Shaping a minibinder against FliJ

The target is FliJ, a flagellar export protein from Roseobacteraceae, and the sequence used may be one domain of it. The site brings together helical stretches from both ends of the chain, where leucines, alanines and an isoleucine lie among positively charged lysines and arginines.

Target sequence: MMSKDLKKLRSLKEIAELSLTAELAKLAAIKREEEGPKARLREIDAARAQRVQHVGASDGFDMASLMGADTAWHRWVEKEKRQALRDLAQIAERRETQLGQTRKAFGKKDALDRLTERHTGKM

The binder has 67 residues and meets the site with two helices.

Starting sequence: SRRAELEQDLQLAIELEVDFERIYDAFEEAAKGSSEKLRKRIRDSRQDVREILALLIKILREEIRAV

Predicted structure:
């Protein structure tokens, strides 16, 4: 049977560990969020490459480009690419913020371990 | 110096006290709608943490005063 204070100290260390684990899970969730916009960018790049191949296979002259359809498609592609890049930038900012929170939780656990080690004999 | 180390430890312990209050606020909020047994365990744990941190802070203040 541990002393009443040792049980309380164990509880404190367990809560610090739980807090760190929660912050790590948040980082993992943010990494998963990045996959959507990255996949979108790959889709856009693939569609652009396929269209260039198709235009290159014609007689080097594409009436759709001259009639404005090509211009509308390029505007749509650039808009979609800008949105995906903005989404990734926002997620990257959230990742950096979350990394800071995770560092703080680790520092708290580490500080608690050091404090209790230095002063346990007096508690 | 020894005094400076103790004052640094005291500041850290006070900051931990504030941080754990925020952690337990979140725990109690998340537990609304859970069983009374779980909510009581959280409150009892919260009190245990308060008491051990208060003891640590008391010890540190006594050591600083003795220096």
């Amino acid at each position: 049977m541990m002393s009443k204070d040792l049980k309380k100290l164990r509880s404190l260390k367990e809560i610090a560990e739980l807090s760190l684990t929660a912050e790590l899970a948040k980082l993992a969730a943010i990494k998963r969020e990045e996959e959507g916009p990255k996949a979108r960018l790959r889709e856009i790049d693939a569609a652009r490459a396929q269209r260039v191949q198709h235009v290159g296979a014609s007689d080097g002259f594409d009436m759709a480009s001259l009639m404005g359809a090509d211009t509308a498609w390029h505007r749509w592609v650039e808009k979609e690419k800008r949105q995906a890049l903005r989404d990734l930038a926002q997620i990257a900012e959230r990742r950096e913020t979350q990394l800071g929170q995770t560092r703080k939780a680790f520092g708290k656990k580490d500080a608690l371990d050091r404090l209790t080690e230095r002063h346990t004999g007096k508690m | 110096s020894r005094r400076a180390e103790l004052e640094q430890d005291l500041q850290l312990a006070i900051e931990l006290e504030v941080d754990f209050e925020r952690i337990y606020d979140a725990f109690e909020e998340a537990a609304k709608g859970s069983s009374e047994k779980l909510r009581k365990r959280i409150r009892d744990s919260r009190q245990d943490v308060r008491e051990i941190l208060a003891l640590l802070i008391k010890i540190l203040r006594e050591e600083i005063r003795a220096v």

All structures and outcomes here are computed, so each verdict reflects a modelled interface and not a laboratory measurement. Each step makes one or more replacements in the incumbent, the best design so far, and is compared with it.

1. In the binder's first helix, L16 rests against target K108 and L112. What does L16T do? Prediction: the variant comes out behind, and the starting design stays. No reliable bound arrangement emerges. Threonine is shorter, more polar and less suited to a helix, so it probably covers this surface poorly.

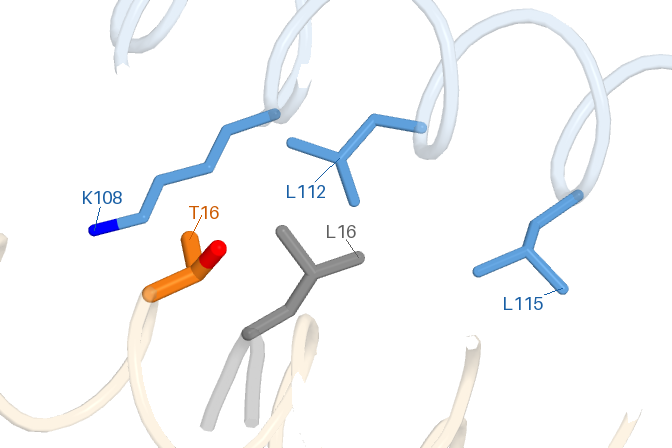
L16T near target K108, L112 and L115, with the old side chain gray, the new one orange and target residues blue. These views use one predicted model apiece and draw its polar contacts as dashes; only those that persist from model to model count as bonds in the text.

2. Binder L12, one turn earlier, touches target A111 and L115. How does L12F fare? Prediction: binding is expected to be much stronger, and this becomes the incumbent. F12 keeps both contacts and adds target K108 and L112, while binder D19 stops packing against K108. The broad ring plausibly buries more nonpolar surface, including the lysine's hydrocarbon stem.

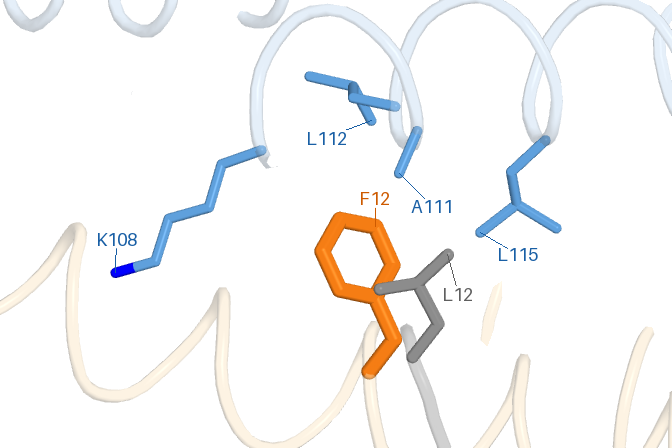
L12F with target K108, A111, L112 and L115.

3. Next door, binder A13 has no lasting contact with the target. What follows from A13M? Prediction: the design comes out ahead, and M13 is carried forward. Methionine reaches target A111, L112 and L115, apparently filling space that alanine leaves open. Binder F12 trades target L112 for G107, and the salt bridge from binder D9 moves from target R118 to R114.

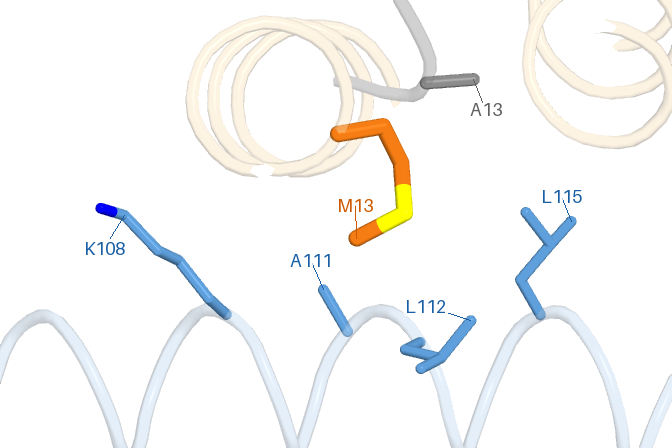
A13M beside target K108, A111, L112 and L115.

4. On the binder's second helix, L56 lies against target L115 and T116. What happens with L56V? Prediction: this is expected to be a far weaker binder, so leucine stays. Valine only grazes target L9 and L115, and binder M13, L16 and F27 each lose some packing. Being nonpolar seems insufficient here without leucine's reach.

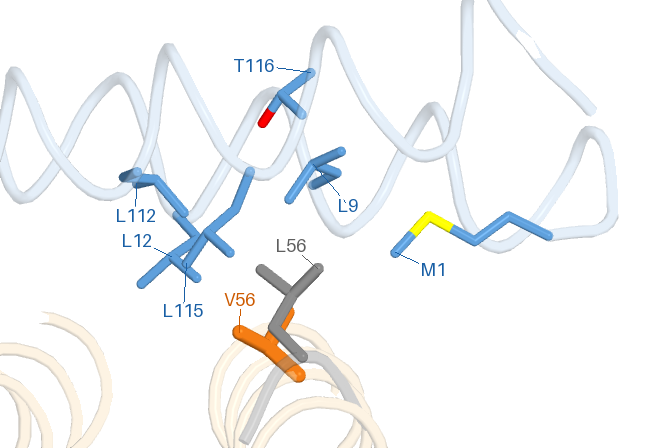
L56V among target L9, L12, L112, L115 and T116.

5. Binder Q11, in the first helix, has no regular partner on the target. Where does Q11E land? Prediction: about level with the incumbent, which is kept. Glutamate finds no partner either, suggesting that a negative charge does little for this positive site unless it is placed within reach.

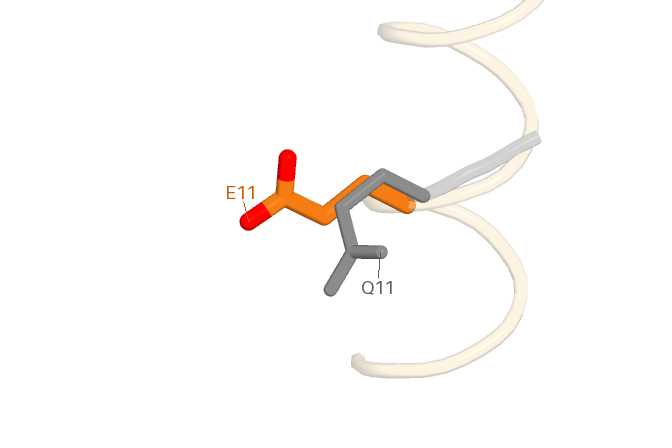
Q11E, with no target residue near enough to be drawn.

6. In the second helix, binder I52 contacts target D5, K8, L9 and L12, while binder L55 touches target M1. What do I52V and L55Y do together? Prediction: modelled binding is greatly reduced, and neither is kept. V52 retains only target K8 and L9, Y55 meets target M123, and binder E15 loses its salt bridges. Shortening residue 52 may loosen the packing, but the tyrosine could also be responsible.

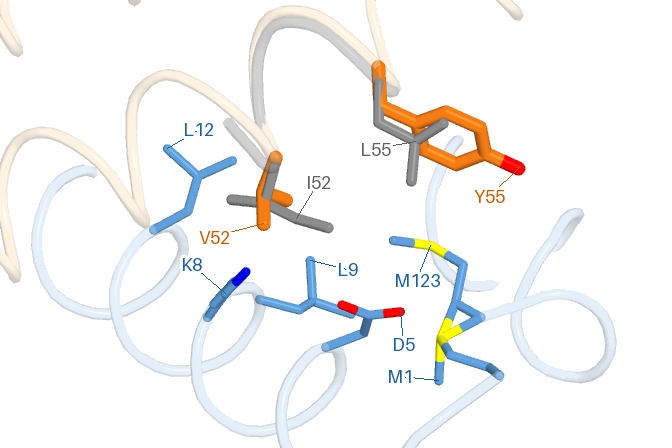
I52V and L55Y with target M1, D5, K8, L9, L12 and M123.

7. Binder F12 now sits against target G107, K108 and A111. What comes of reverting it with F12L? Prediction: computed binding is essentially unchanged, and the incumbent keeps F12. Leucine touches the same residues, and binder M13 gains contact with target K108. The ring that matters so much in step 2 may matter less once methionine covers the neighbouring surface.

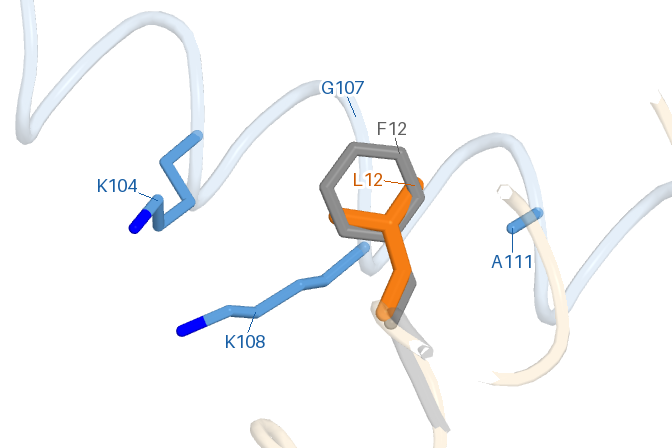
F12L beside target K104, G107, K108 and A111.

8. Suppose the same F12L is paired with L55K, at the second-helix position touching target M1. What then? Prediction: the pair roughly ties with the incumbent and is not adopted. Binder L12 contacts target K108 and A111, and K55 forms a salt bridge with target D5. That charge pair may simply offset the packing it replaces.

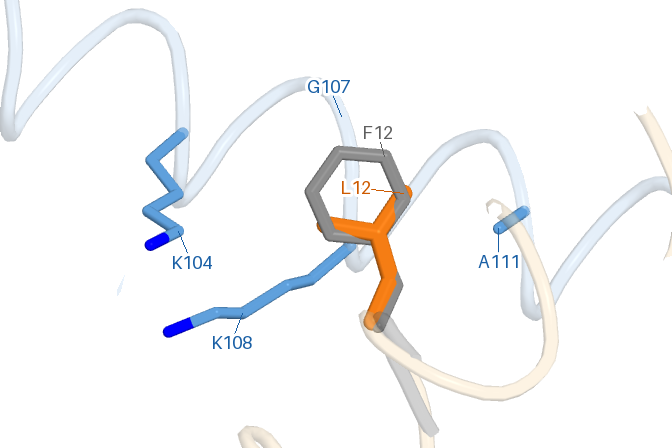
The F12L replacement of this pair, with target K104, G107, K108 and A111.

9. Binder L60, late in the second helix, leans on target L115. How does L60F compare? Prediction: it falls far behind, and L60 remains. The binder can no longer be placed with confidence. A rigid ring may be too bulky for the space beside target L115.

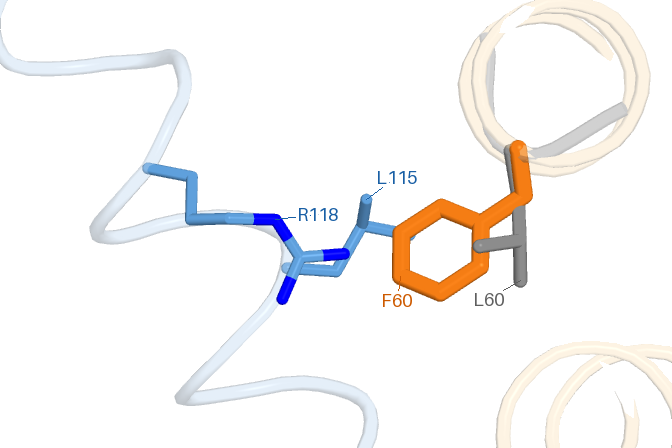
L60F overlaid on the earlier design's pose, near target L115 and R118.

10. Binder L16 touches target K108, and binder L53, in the second helix, touches target L12. What is the effect of L16N with L53W? Prediction: a much weaker binder is expected, and both are dropped. The modelled complex is too uncertain to read. Asparagine may give up nonpolar contact and tryptophan may crowd the interface, but their effects cannot be separated.

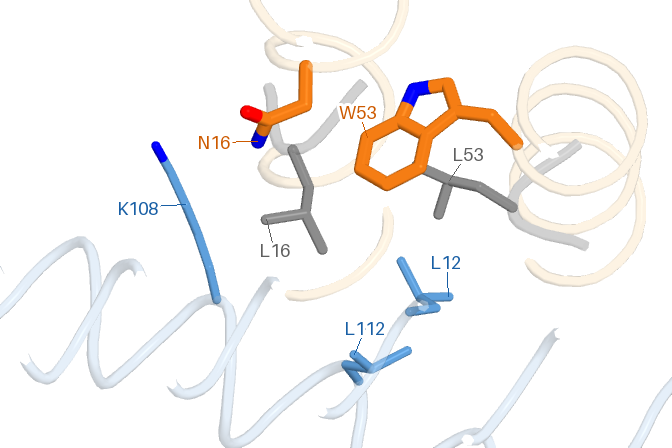
L16N and L53W laid onto the earlier pose, with target L12, K108 and L112.

11. Binder I52 lies against target D5, K8, L9 and L12, and binder L56 against target L115 and T116. What about I52N plus L56M? Prediction: computed binding drops sharply, leaving the incumbent in place. No dependable pose is found. Burying a polar amide among leucines is a likely cost, although methionine may contribute too.

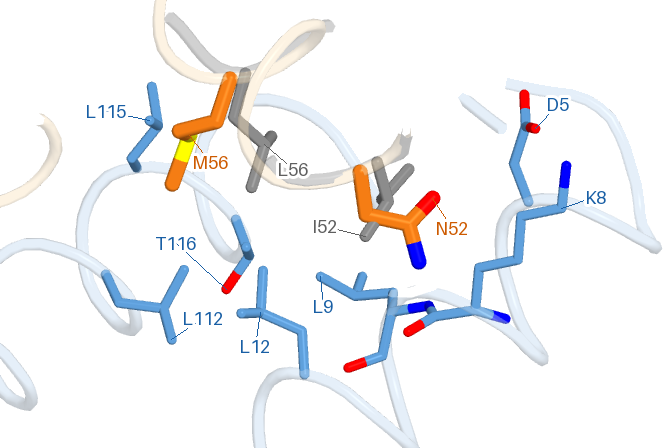
I52N and L56M on the earlier pose, with target D5, K8, L9, L12, L115 and T116.

12. Binder D48, in the second helix, nestles against target K8. What does D48Y bring? Prediction: the variant comes out far behind and is set aside. Its position on the target is uncertain. A small, negative side chain presumably suits this lysine-rich stretch better than a large, neutral ring.

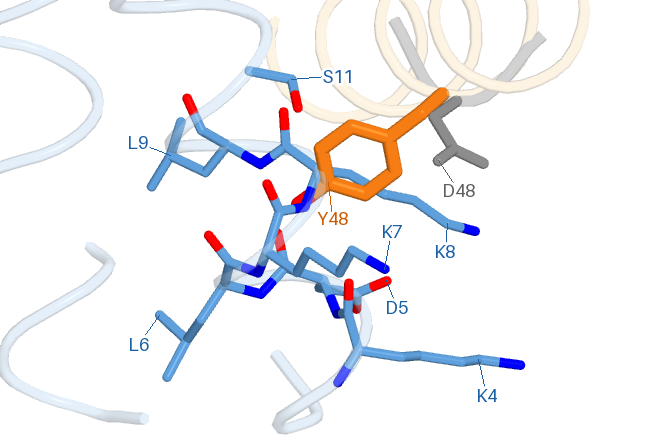
D48Y superimposed on the earlier pose, near target K4, K7, K8 and S11.

13. In the first helix, binder E15 forms salt bridges with target K104 and K108, and binder F27 touches target I15 and L18. How do E15K and F27N fare? Prediction: binding is expected to be far weaker, so neither is retained. No trustworthy complex results. Repulsion between lysines and the loss of nonpolar cover are both plausible causes.

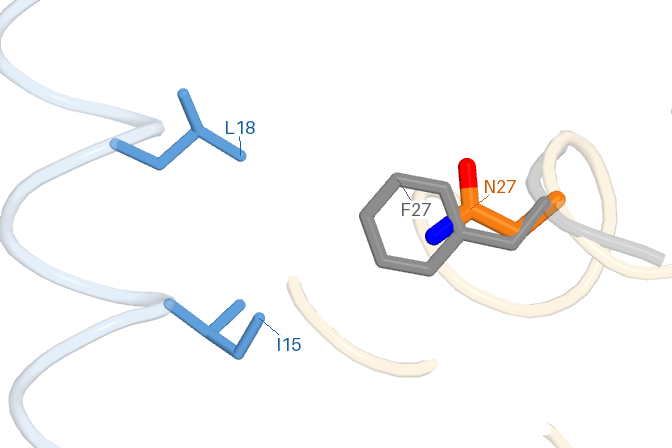
F27N placed on the earlier pose, beside target I15 and L18.

14. Binder M13 spans target A111, L112 and L115. What changes with M13I? Prediction: modelled binding is reduced, and methionine stays. Isoleucine keeps target A111 and L112 but misses L115, and binder E15 loses both its salt bridges. A longer, unbranched side chain appears to fit better.

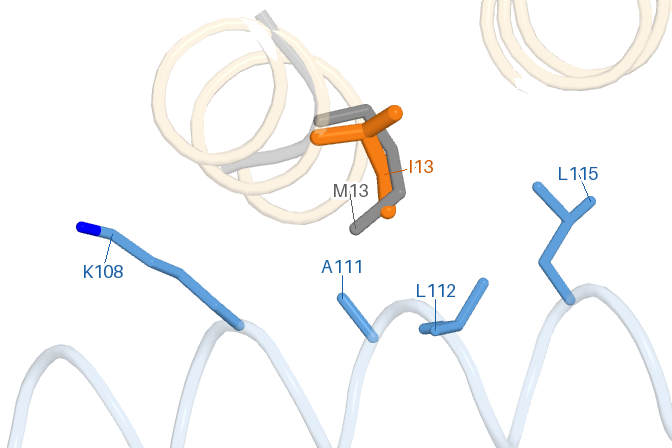
M13I with target K108, A111, L112 and L115.

15. Binder Y24, in the first helix, covers target I15. Where does Y24R leave the design? Prediction: far behind the incumbent, which keeps Y24. Arginine makes no lasting target contact, and binder L56 loses target L115 and T116. A new salt bridge between binder R41 and target E14 apparently cannot make up for the lost packing.

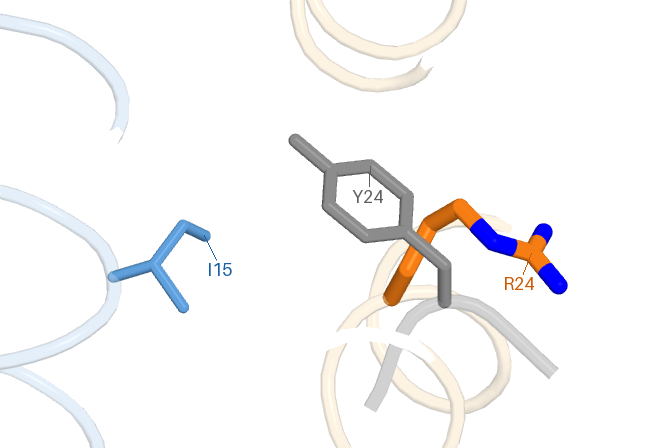
Y24R next to target I15.

16. Binder F12 contacts target G107, K108 and A111, while binder I23, further along that helix, contacts target I15. What results from F12W with I23H? Prediction: computed binding is greatly reduced, and the incumbent stands. W12 extends to target K104, but H23 holds no steady contact, and binder E15 loses its bridge to K104. Tryptophan may displace that bridge, or the more polar histidine may leave target I15 poorly covered.

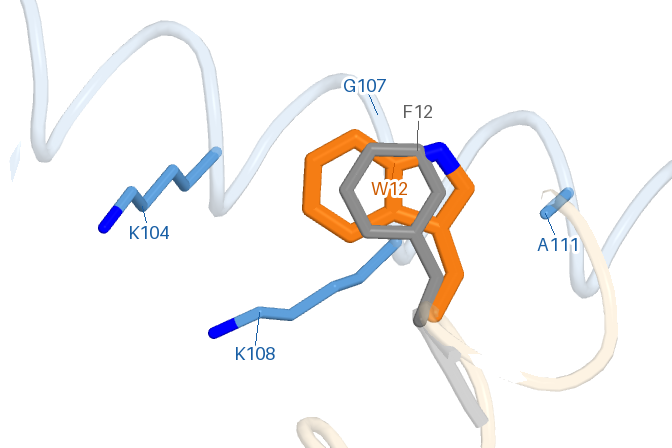
F12W among target K104, G107, K108 and A111.

17. Binder L16 touches target K108, and binder F27 rests on target I15 and L18. What do L16Y and F27L do? Prediction: a stronger binder is expected, and both enter the incumbent. Y16 packs against target A16, K108 and L112 and hydrogen bonds to the backbone of target K109, whereas L27 only brushes target I15. These contacts point to tyrosine's ring and hydroxyl, but neither replacement is tested alone, so the credit belongs to the pair.

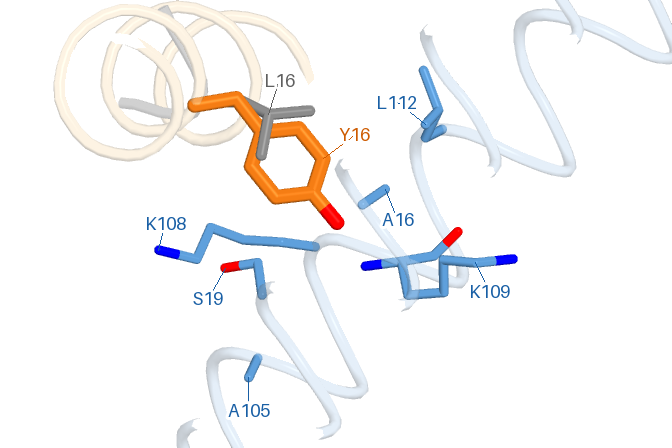
L16Y with target A16, K108, K109 and L112.

18. Binder M13 still covers target A111, L112 and L115, and binder E15 pairs with target K104 and K108. How does M13R with E15Y turn out? Prediction: it comes out far behind, and neither is adopted. The binding geometry is unresolved. Arginine would bring charge to a nonpolar patch and tyrosine would remove the salt bridges, so either could hurt.

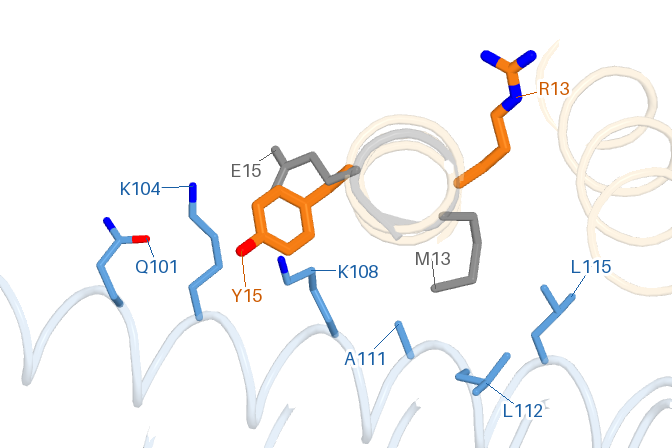
M13R and E15Y overlaid on the earlier pose, with target K104, K108, A111, L112 and L115.

19. Binder L60 still contacts target L115. What happens with L60I? Prediction: modelled binding is about the same, so the incumbent keeps leucine. Isoleucine preserves that contact, while binder D9 and I59 gain packing against target L115 and K122, respectively. Its similar size probably lets it fit where phenylalanine does not.

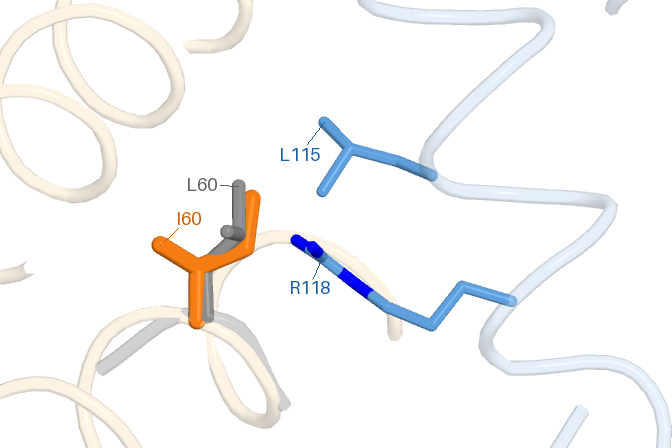
L60I near target L115 and R118.

The best design overall is the one from step 17. It carries L12F, A13M, L16Y and F27L, has a confidently modelled interface, and is predicted to bind far better than the start.

Final sequence: SRRAELEQDLQFMIEYEVDFERIYDALEEAAKGSSEKLRKRIRDSRQDVREILALLIKILREEIRAV

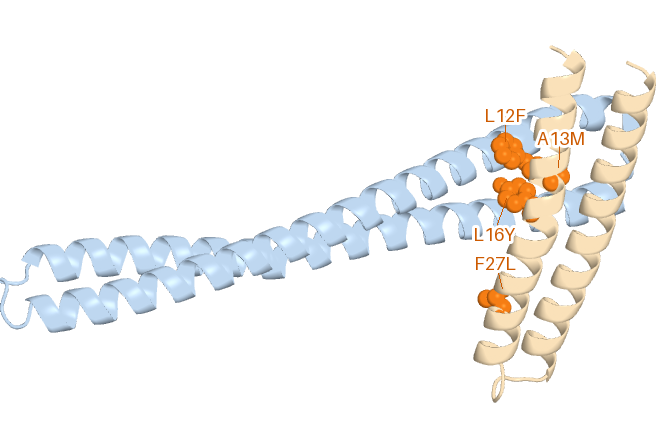
The final complex, with the target pale blue, the binder pale orange and side chains that differ from the start as orange spheres.

What does this target want from a binder? The predictions favor nonpolar cover over target A111, L112 and L115 and the stem of K108. On the binder, that means a long, flexible methionine at 13, leucine over valine at 56, and leucine or isoleucine at 60. Phenylalanine at 12 helps greatly before M13 arrives, though leucine does about as well afterwards. Tyrosine at 16 is favored when accompanied by leucine at 27.

Around target L12 and I15, the predictions favor keeping binder Y24 and, on the less certain evidence of paired replacements, nonpolar I23, I52 and L53. Binder F20 and V49 also pack here but are never varied. Acidic binder residues meet the surrounding positive charges: D48 pairs with target K7, and E15 with target K104 and K108, although E15 is never replaced alone.

The predictions argue against shortening binder residues 13 and 56, placing small polar side chains at 16, putting arginine at 24, or introducing aromatic rings at 48 and 60. They favor side chains sized to reach the nonpolar surface without crowding it, bordered by negative charges that have a partner within reach.